# Mutating a nanobody against a beta-lactamase hydrolase-like protein

The target is a beta-lactamase hydrolase-like protein from Alphaproteobacteria.

Target sequence, possibly a single domain: MQDIKHITPDFAVSPQIAPVQLAELKAAGFTTVICNRPDHEDAGQPSFAEIKAAAQASGLEALHIPVTPGQTTKYDVVAFDTAVTTAQGKVLAYCRTGARAQSLFAAIRG

Starting nanobody, numbered sequentially along the chain: DVQLVESGGGLVQPGGSLRLSCAASESTLSGYMVAWYRQGPGEQRELVAVIFTDGDTIYADSVKGRFTISRDNAKNMVYLLMSNLRPEDTAVYYCNRGYRSPWGQGTQVTVSS

Here is the predicted structure of the unmutated complex.
């Protein structure tokens, strides 16, 4: 779990996570994971369905807000803003590297 | 962080209209994306409408065609005009200008015959 970048006390970004990591995220105090990756972006990428199943098994909420790099829409910004603003605790947002997730967070900060 | 103050709620009959207001006490709203949310009894807050700094708007499907979000930068206000109200619109309504803004107390809207 060394790849998590904490942006604020309640929001962090990371590269792709594996289903087995969801229990560690729960133990670290996260309540919500957001996937900003379309399915099938890279070979071997866990699907959102797999991440969601692992999140539910660990007591985490999982949301899918897929964004193609360079093609963020206002609808994506609103969906991301709503997810972060209404979350009950700490949020982890991930994509391939974390960059898309961090850019979405920057867009909702003001 | 700035707490926003919601007002304009009340009791209305189905099919009625209300205009909600969103004010900031110590900051301007004109530089911010502002959203209205609502929370019904026993429910989580859900998005209703958003107005962007450029004036573009986005609505939840459940309110499209019935609700209008707008802003008046000269008065430092954001509004939600609610028309053709239904019993399922009953909720406490909140405005918020994004992450790290505390929630206000909201304004109650009750749609009942």
């Amino acid at each position: 779990m060394q790849d998590i970048k904490h942006i604020t006390p309640d929001f962090a970004v990371s590269p792709q996570i594996a289903p087995v990591q969801l229990a560690e995220l729960k133990a670290a105090g996260f309540t919500t994971v957001i996937c900003n990756r379309p399915d099938h972006e890279d070979a071997g990428q866990p699907s959102f369905a797999e991440i969601k199943a692992a999140a539910q098994a660990s007591g985490l909420e999982a949301l899918h807000i897929p964004v193609t790099p360079g093609q963020t829409t206002k609808y994506d910004v609103v969906a991301f803003d709503t997810a972060v603003t209404t979350a009950q605790g700490k949020v982890l947002a991930y994509c391939r590297t974390g960059a898309r997730a961090q850019s979405l967070f920057a867009a909702i900060r003001g | 962080d700035v707490q926003l103050v919601e007002s304009g709620g009340g009791l209305v009959q189905p099919g009625g209209s209300l205009r909600l207001s969103c004010a900031a006490s110590e900051s301007t709203l004109s530089g911010y994306m502002v959203a209205w949310y609502r929370q019904g009894p026993g429910e989580q807050r859900e998005l209703v409408a958003v107005i962007f700094t450029d004036g573009d708007t986005i609505y939840a499907d459940s309110v499209k065609g019935r609700f209008t979000i707008s802003r008046d930068n000269a008065k430092n206000m954001v509004y939600l005009l609610m028309s053709n109200l239904r019993p399922e619109d009953t909720a406490v309504y909140y405005c918020n200008r994004g992450y790290r803004s505390p929630w206000g107390q909201g304004t109650q809207v009750t749609v009942s015959s």

Every structure and every effect on binding here is a computational prediction, not a measurement.

## The CDR loops and the target's helix

Round 1. Do Tyr32Ile, Phe52Trp and Asn96Gln together make the nanobody stick better to the target?

Result: No, predicted binding is far worse, and the starting design remains the running best. Phe52, in CDR2, lies against Lys74 and Val78 on a target helix, while Tyr32 (CDR1) and Asn96 (CDR3) only graze the target's Gly110 and Thr85. The variant has no reliable pose, so no single mutation can be blamed.

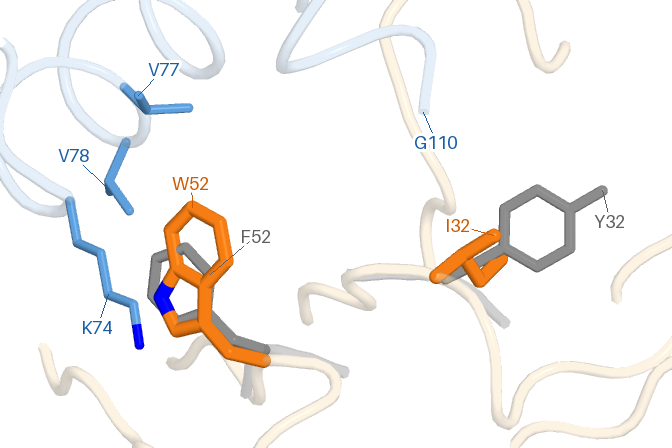
Phe52Trp and Tyr32Ile near the target's Lys74, Val77, Val78 and Gly110, with old side chains gray, new ones orange and target residues blue. Dashes in these pictures mark polar contacts in a single prediction; the text follows the consensus of the predictions, so the two can differ.

Round 2. Assume Asp54Arg is introduced in CDR2. Is binding predicted to drop?

Result: Yes, it is predicted to drop, and Asp54 stays. The aspartate forms a salt bridge with the target's Lys74, whereas arginine finds no lasting partner. Putting a positive charge near that lysine may cause repulsion.

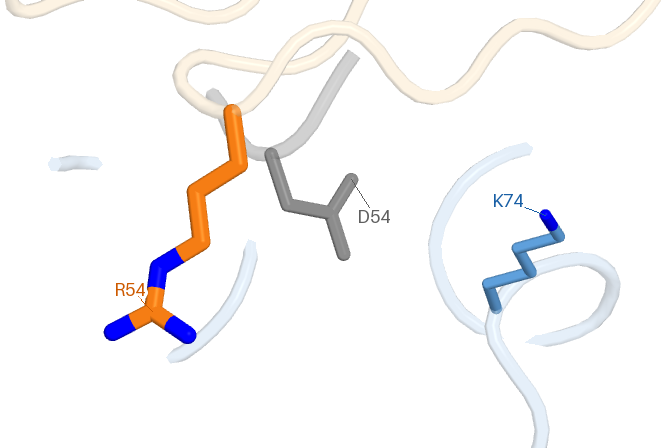
Asp54Arg beside the target's Lys74.

Round 3. Is the combination of Gly31Leu, Tyr32Ser and Asn96Tyr deleterious to binding?

Result: Yes, it is predicted to be severely deleterious, and it is dropped. The original residues only brush the target, Gly31 and Tyr32 at Gly110 and Asn96 at Thr85. Such light contacts do not explain why the variant cannot be placed with confidence.

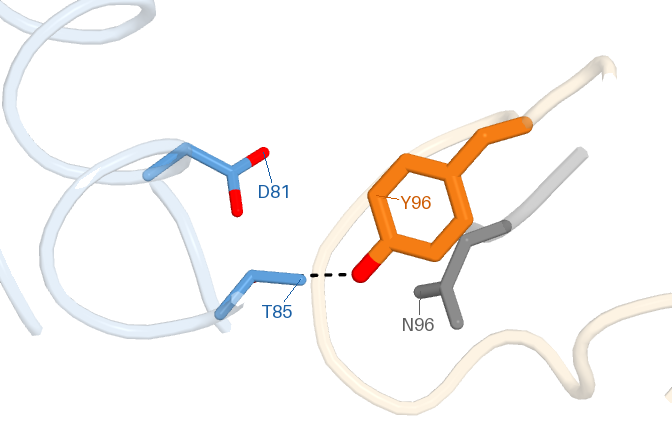
Asn96Tyr near the target's Asp81 and Thr85.

Round 4. Which better describes the Val50Asn variant: a stronger binder than the running best, or a weaker one?

Result: A stronger binder, as modelled, and it becomes the running best. At this CDR2 position, both valine and the polar asparagine rest on the target's Val78, so the contacts leave the gain unexplained.

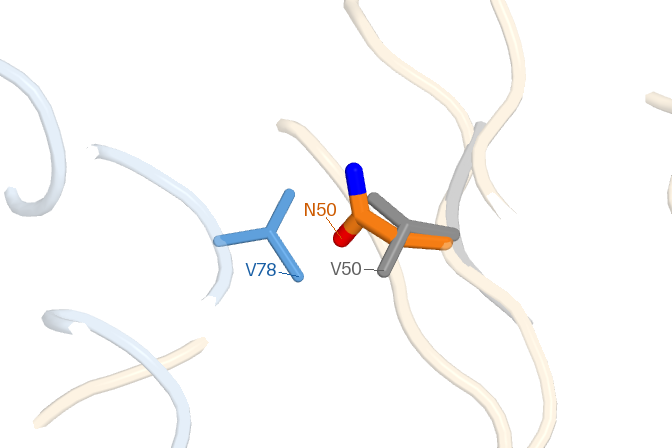
Val50Asn beside the target's Val78.

Round 5. Does Asp54Gly make the nanobody stick better?

Result: No, predicted binding stays roughly where it was, and Asp54 is retained. Glycine gives up the salt bridge to the target's Lys74 at no evident cost. This suggests that round 2 suffers from the arrival of arginine more than from the loss of aspartate.

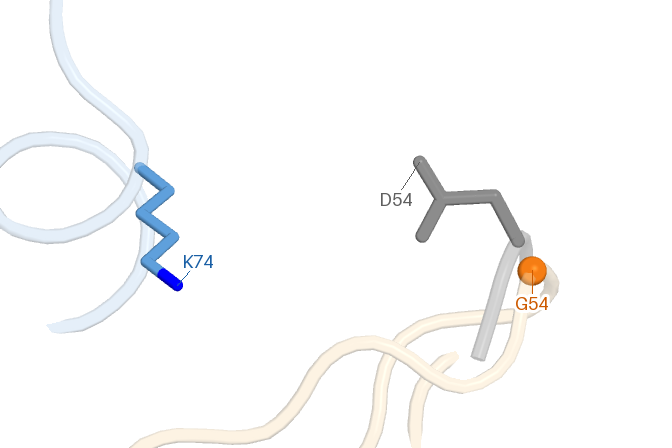
Asp54Gly beside the target's Lys74.

Round 6. Assume Asp56Trp, Ile58Lys and Tyr99His are introduced together. Is binding predicted to drop?

Result: Yes, it is predicted to drop sharply, and none is kept. In the running best, CDR2's Asp56 pairs with the target's Lys74, and Ile58 covers Lys74, Tyr75 and Val78. CDR3's Tyr99 hydrogen-bonds to the target's Thr8 and Thr85, the latter through backbone, and nestles among Thr8, Asp10, Phe11, Val84 and Phe105.

The variant docks differently. Trp56 lies on the target's Val84, Phe105, Ile108 and Arg109, Lys58 pairs with Asp81 and touches Thr85, and His99 just reaches Gln88. These new contacts apparently fail to replace the old ones.

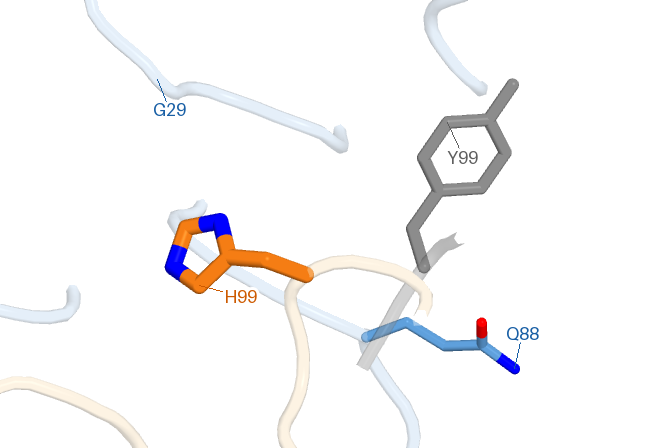
Tyr99His near the target's Gly29 and Gln88, with the old binder laid onto the new pose.

Round 7. Is Asn96Ser deleterious to binding?

Result: No, it is predicted to be neutral, and Asn96 stays. Both side chains only skim the target's Thr85, so one small polar residue seems as suitable as the other.

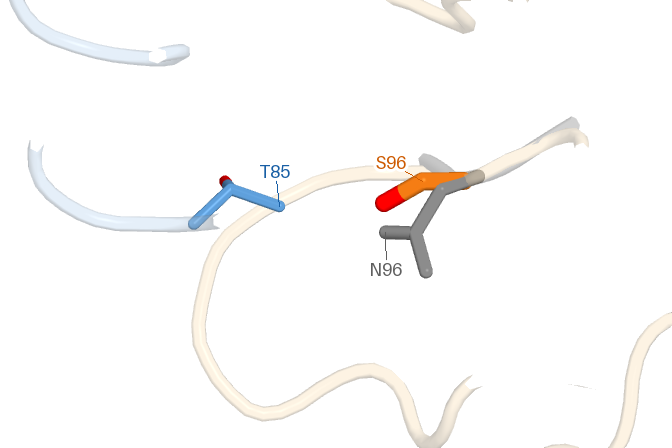
Asn96Ser beside the target's Thr85.

Round 8. Is the Ile58Thr variant a stronger binder than the running best, or a weaker one?

Result: A weaker one, by prediction, so Ile58 remains. Isoleucine spans the target's Lys74, Tyr75 and Val78, while the shorter, more polar threonine reaches only Tyr75. Reduced hydrophobic coverage of the helix is the likely cost.

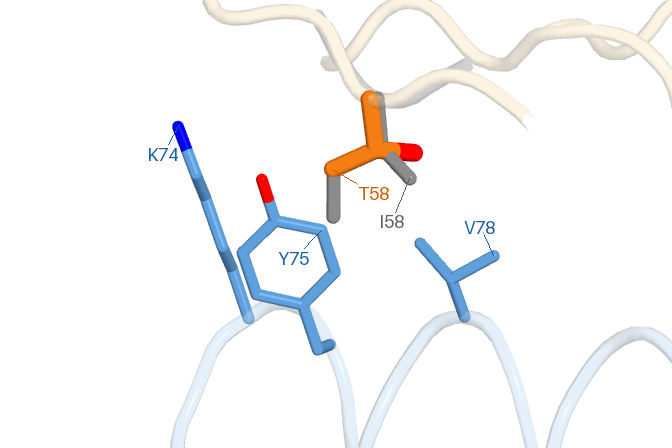
Ile58Thr against the target's Lys74, Tyr75 and Val78.

Round 9. Does Asp54Glu make the nanobody stick better?

Result: No, computed binding is about the same, and the mutation is not adopted. The longer glutamate preserves the salt bridge to the target's Lys74. In this pose, position 54 accepts either acid or no side chain at all.

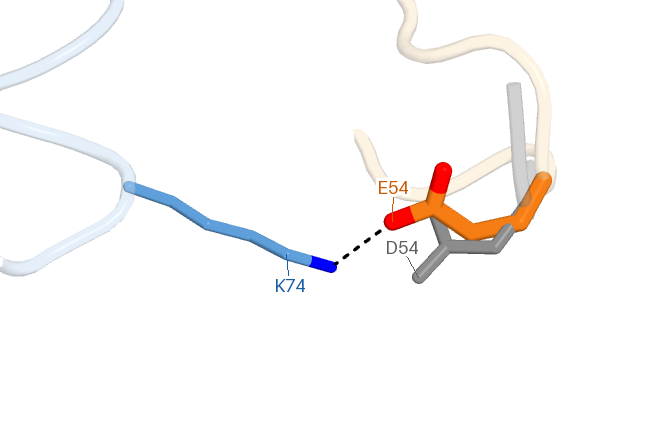
Asp54Glu beside the target's Lys74.

Round 10. Assume Tyr32His, Asn50Ile and Asp56Tyr are introduced together. Is binding predicted to drop?

Result: Yes, a large drop is predicted, and the running best is unchanged. His32 loses Tyr32's faint touch on the target's Arg109, and Ile50 sits on Val78 just as Asn50 does. Tyr56 still leans on the target's Lys74 but, being uncharged, cannot keep the salt bridge. That loss may matter, though it is not tested alone.

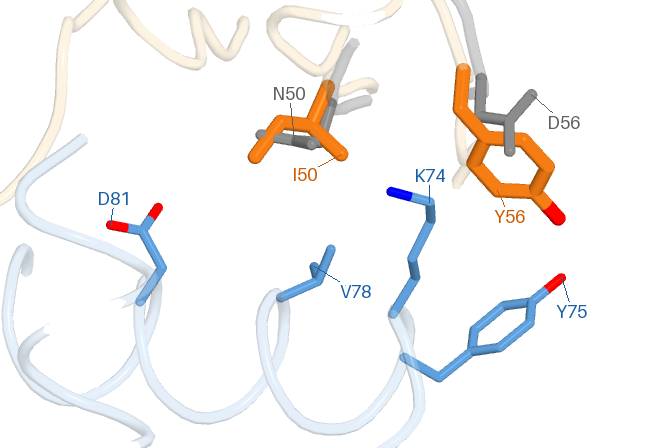
Asp56Tyr and Asn50Ile near the target's Lys74, Tyr75, Val78 and Asp81.

Round 11. Is Phe52Glu deleterious to binding?

Result: Yes, it is predicted to be strongly deleterious, and Phe52 stays. The ring lies across the target's Lys74 and Val78, whereas glutamate hardly reaches Val78 and forms no salt bridge with the lysine. The binder's Met33 also loses the target's Val77, and Asp54 loses its bridge to Lys74. The ring probably helps seat its neighbours as well as covering nonpolar surface.

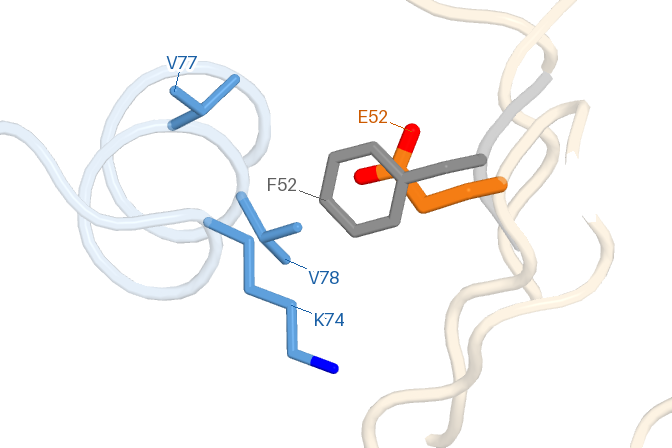
Phe52Glu near the target's Lys74, Val77 and Val78.

## Position 33 and the surrounding loops

Round 12. Which better describes the Met33His variant: a stronger binder than the running best, or a weaker one?

Result: A weaker one, as modelled, and it is set aside. Met33, in CDR1, stretches across the target's Val77, Asp81 and Ile108. Histidine only grazes the target's Ala107, and the binder's Asp56 stops packing against Lys74. A short, rigid ring may lack the reach this position needs.

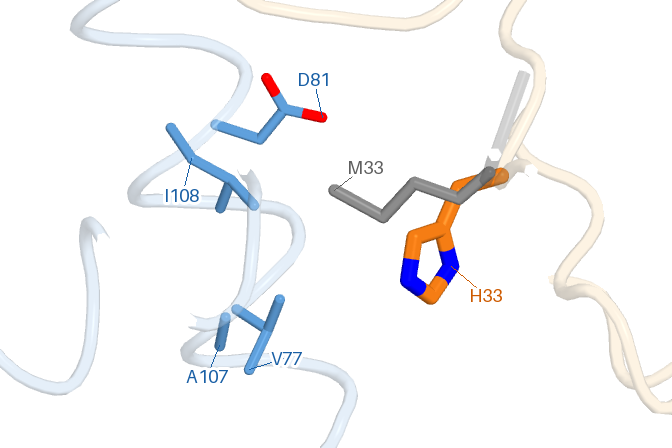
Met33His among the target's Val77, Asp81, Ala107 and Ile108.

Round 13. Does Met33Lys make the nanobody stick better?

Result: Yes, it improves predicted binding and becomes the running best. Lysine trades methionine's packing for a salt bridge with the target's Asp81. Two binder framework residues also engage the helix, Arg45 at the target's Thr86 and Leu47 at Thr82. Lysine plausibly suits the site because it is long and flexible like methionine, yet ends in a charge that complements the aspartate.

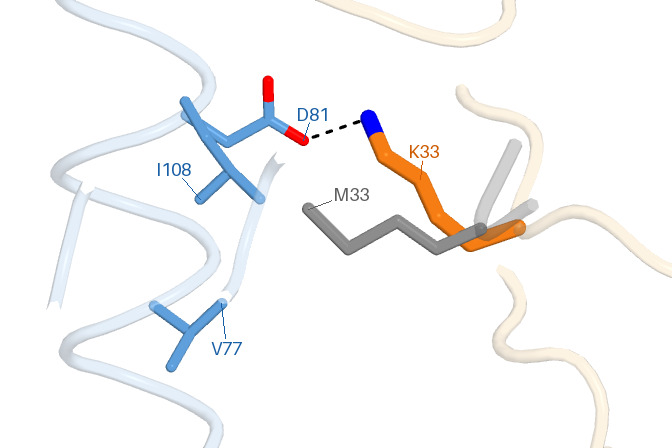
Met33Lys near the target's Val77, Asp81 and Ile108.

Round 14. Assume Lys33Met, Asn50Val and Arg100Asn are introduced together. Is binding predicted to drop?

Result: Yes, it is predicted to fall steeply, and all three are discarded. Met33 returns to the target's Val77, Asp81 and Ile108 without the salt bridge, Val50 stays on Val78, and Asn100 in CDR3 loses arginine's light touch on Asp10. The framework contacts from round 13 vanish. The binder's Tyr99 gains packing on the target's Thr8, Asp10 and Phe11 but loses its backbone hydrogen bond to Thr85. Undoing two earlier gains probably explains much of the fall, leaving the share of Arg100Asn unknown.

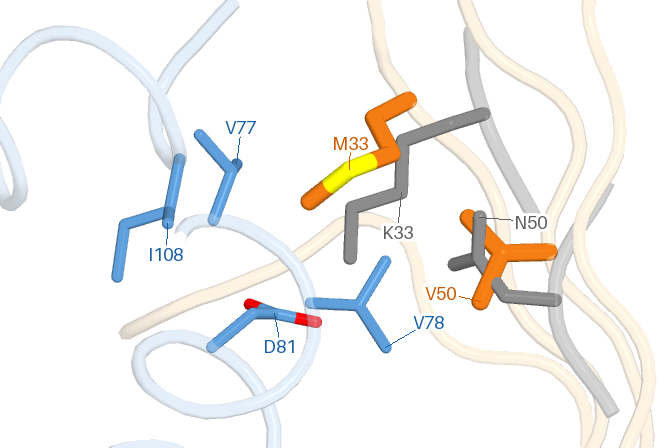
Lys33Met and Asn50Val near the target's Val77, Val78, Asp81 and Ile108.

## CDR2, CDR3 and their neighbours

Round 15. Is Thr53Val deleterious to binding?

Result: No, it is predicted to be neutral, and Thr53 is retained. Neither residue at this CDR2 position holds a contact with the target. The binder's Arg45 and Leu47 let go of the target's Thr86 and Thr82, which suggests that those contacts are not the main source of the gain in round 13.

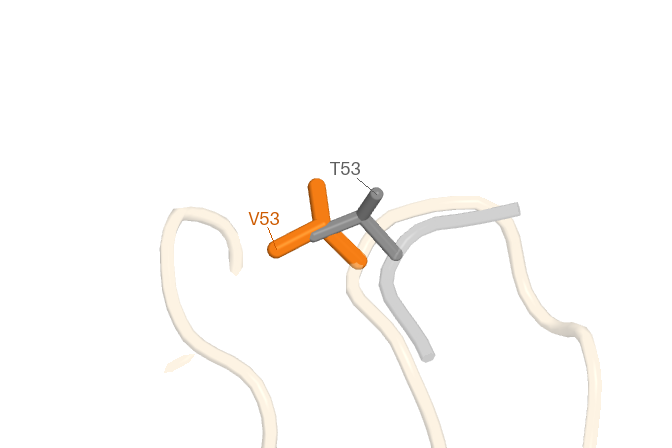
Thr53Val, with no target residue close enough to be drawn.

Round 16. With Tyr32Phe, Gly98Arg and Tyr99Gly, is the variant a stronger binder than the running best, or a weaker one?

Result: A far weaker one, by prediction, and it is not carried forward. In the running best, Tyr32 has no stable contact and Gly98 lies just within reach of the target's Asp81 and Thr85. Tyr99 rests on the target's Val84 and Phe105 and hydrogen-bonds to Thr8 and Thr85. No dependable pose emerges for the variant. Arginine might crowd the helix, or glycine might loosen CDR3, but the effects cannot be separated.

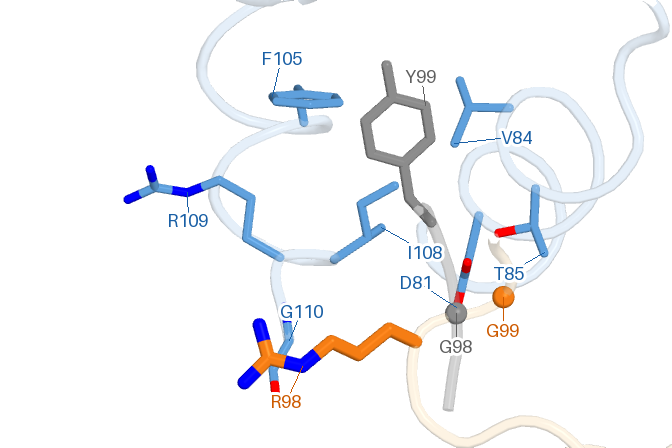
Tyr99Gly and Gly98Arg near the target's Asp81, Val84, Thr85 and Phe105, with the variant laid onto the earlier design's pose.

Round 17. Do Asn50Val, Phe52Tyr and Tyr99Asn together make the nanobody stick better?

Result: Yes, predicted binding improves, and this variant becomes the running best. The pose shifts. Position 50 leaves the target's Val78, and position 52 moves from Lys74 and Val78 onto Arg109, near the end of the target chain. Asn99 keeps none of tyrosine's contacts, and the binder's Asp54 and Asp56 switch their salt bridges from the target's Lys74 to Arg109.

The binder's Lys33 gains a hydrogen bond to the backbone of the target's Arg109 and packs on Gly110, while framework Tyr37 picks up Thr85. An aromatic ring and two acids are natural partners for an arginine, which may explain the gain, but no one mutation can take the credit.

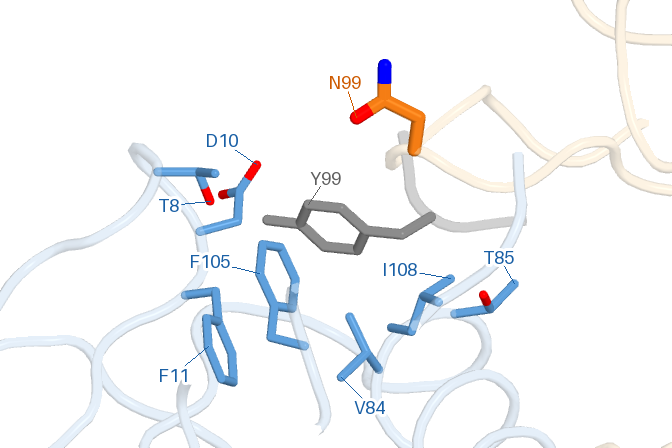
Tyr99Asn near the target's Thr8, Asp10, Phe11, Val84 and Phe105.

Round 18. Assume Asp54Ser is introduced. Is binding predicted to drop?

Result: Yes, it is predicted to drop sharply, and Asp54 stays. Serine cannot form aspartate's salt bridge with the target's Arg109, and the variant has no convincing pose. The acid that is dispensable opposite Lys74 in round 5 appears important with its new partner.

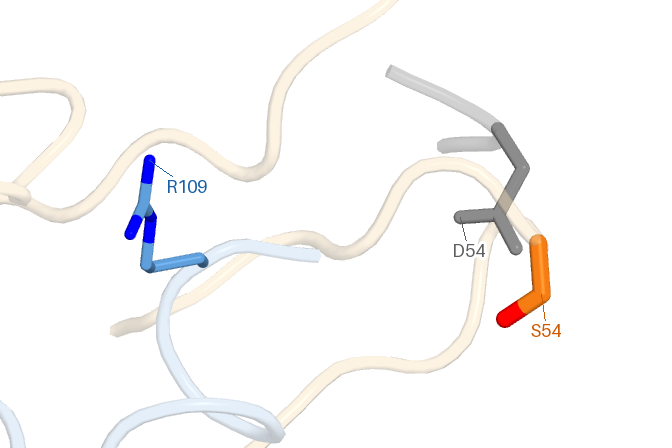
Asp54Ser beside the target's Arg109.

Round 19. Is Tyr52Ile deleterious to binding?

Result: Yes, it is predicted to be highly deleterious, and Tyr52 is kept. Isoleucine leaves the target's Arg109 for Lys74 and Val78, and the pose slides toward the earlier arrangement. The binder's Val50 regains the target's Val78, and Asp54 pairs with Lys74 again. Lys33 packs on the target's Asp81 but loses Arg109 and Gly110, and Tyr37 loses Thr85. Tyrosine's flat ring probably helps hold the nanobody against the arginine in a way that a branched side chain cannot.

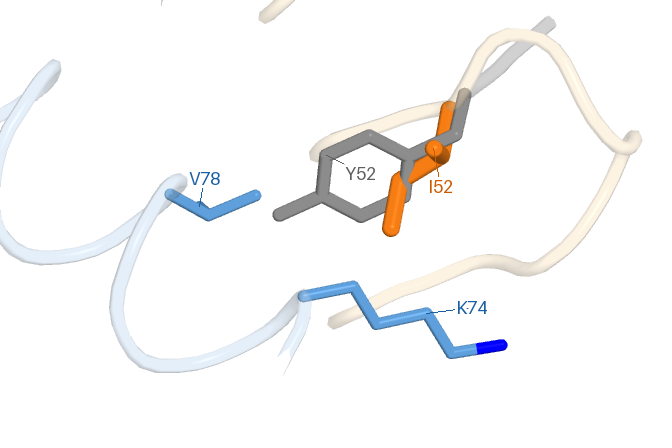
Tyr52Ile near the target's Lys74 and Val78, with the old binder laid onto the new pose.

## What this target wants from a binder

The best design overall comes from round 17 and is predicted to bind far better than the start, with a confidently modelled interface. It carries Met33Lys, Phe52Tyr and Tyr99Asn, while position 50 is back to valine.

Final sequence: DVQLVESGGGLVQPGGSLRLSCAASESTLSGYKVAWYRQGPGEQRELVAVIYTDGDTIYADSVKGRFTISRDNAKNMVYLLMSNLRPEDTAVYYCNRGNRSPWGQGTQVTVSS

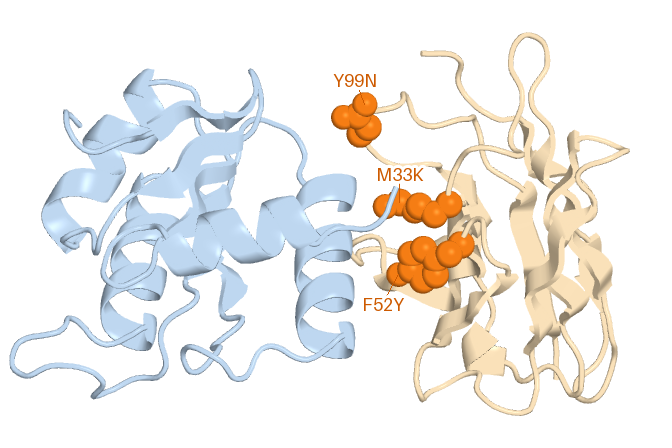
The whole final complex, with the target pale blue, the binder pale orange and side chains that differ from the start shown as orange spheres.

The predictions favor a binder that grips both the target's helix from Lys74 to Thr86 and its terminal Arg109 and Gly110. Position 33 does best with a long, positive lysine, which pairs with the target's Asp81 and hydrogen-bonds to the chain end. Around the target's Arg109, the favored arrangement is a tyrosine at binder position 52 with acids at 54 and 56. Position 58 prefers a hydrophobic side chain large enough to cover the target's Lys74, Tyr75 and Val78.

The framework adds to this, with Tyr37, Arg45, Leu47 and Trp103 lying along the target's Thr82, Thr85 and Thr86, and Gln44 hydrogen-bonding to Glu61. The binder's Arg100 forms a salt bridge with the target's Asp10 and hydrogen-bonds to the backbone of Val84 and Gly89. None of these binder residues is mutated alone, so their individual worth is unknown.

The predictions disfavor histidine at 33, glutamate or isoleucine in place of the ring at 52, and threonine at 58. At 54, they disfavor arginine opposite the target's Lys74 and serine opposite Arg109, so a position's tolerance is best checked again whenever the pose shifts.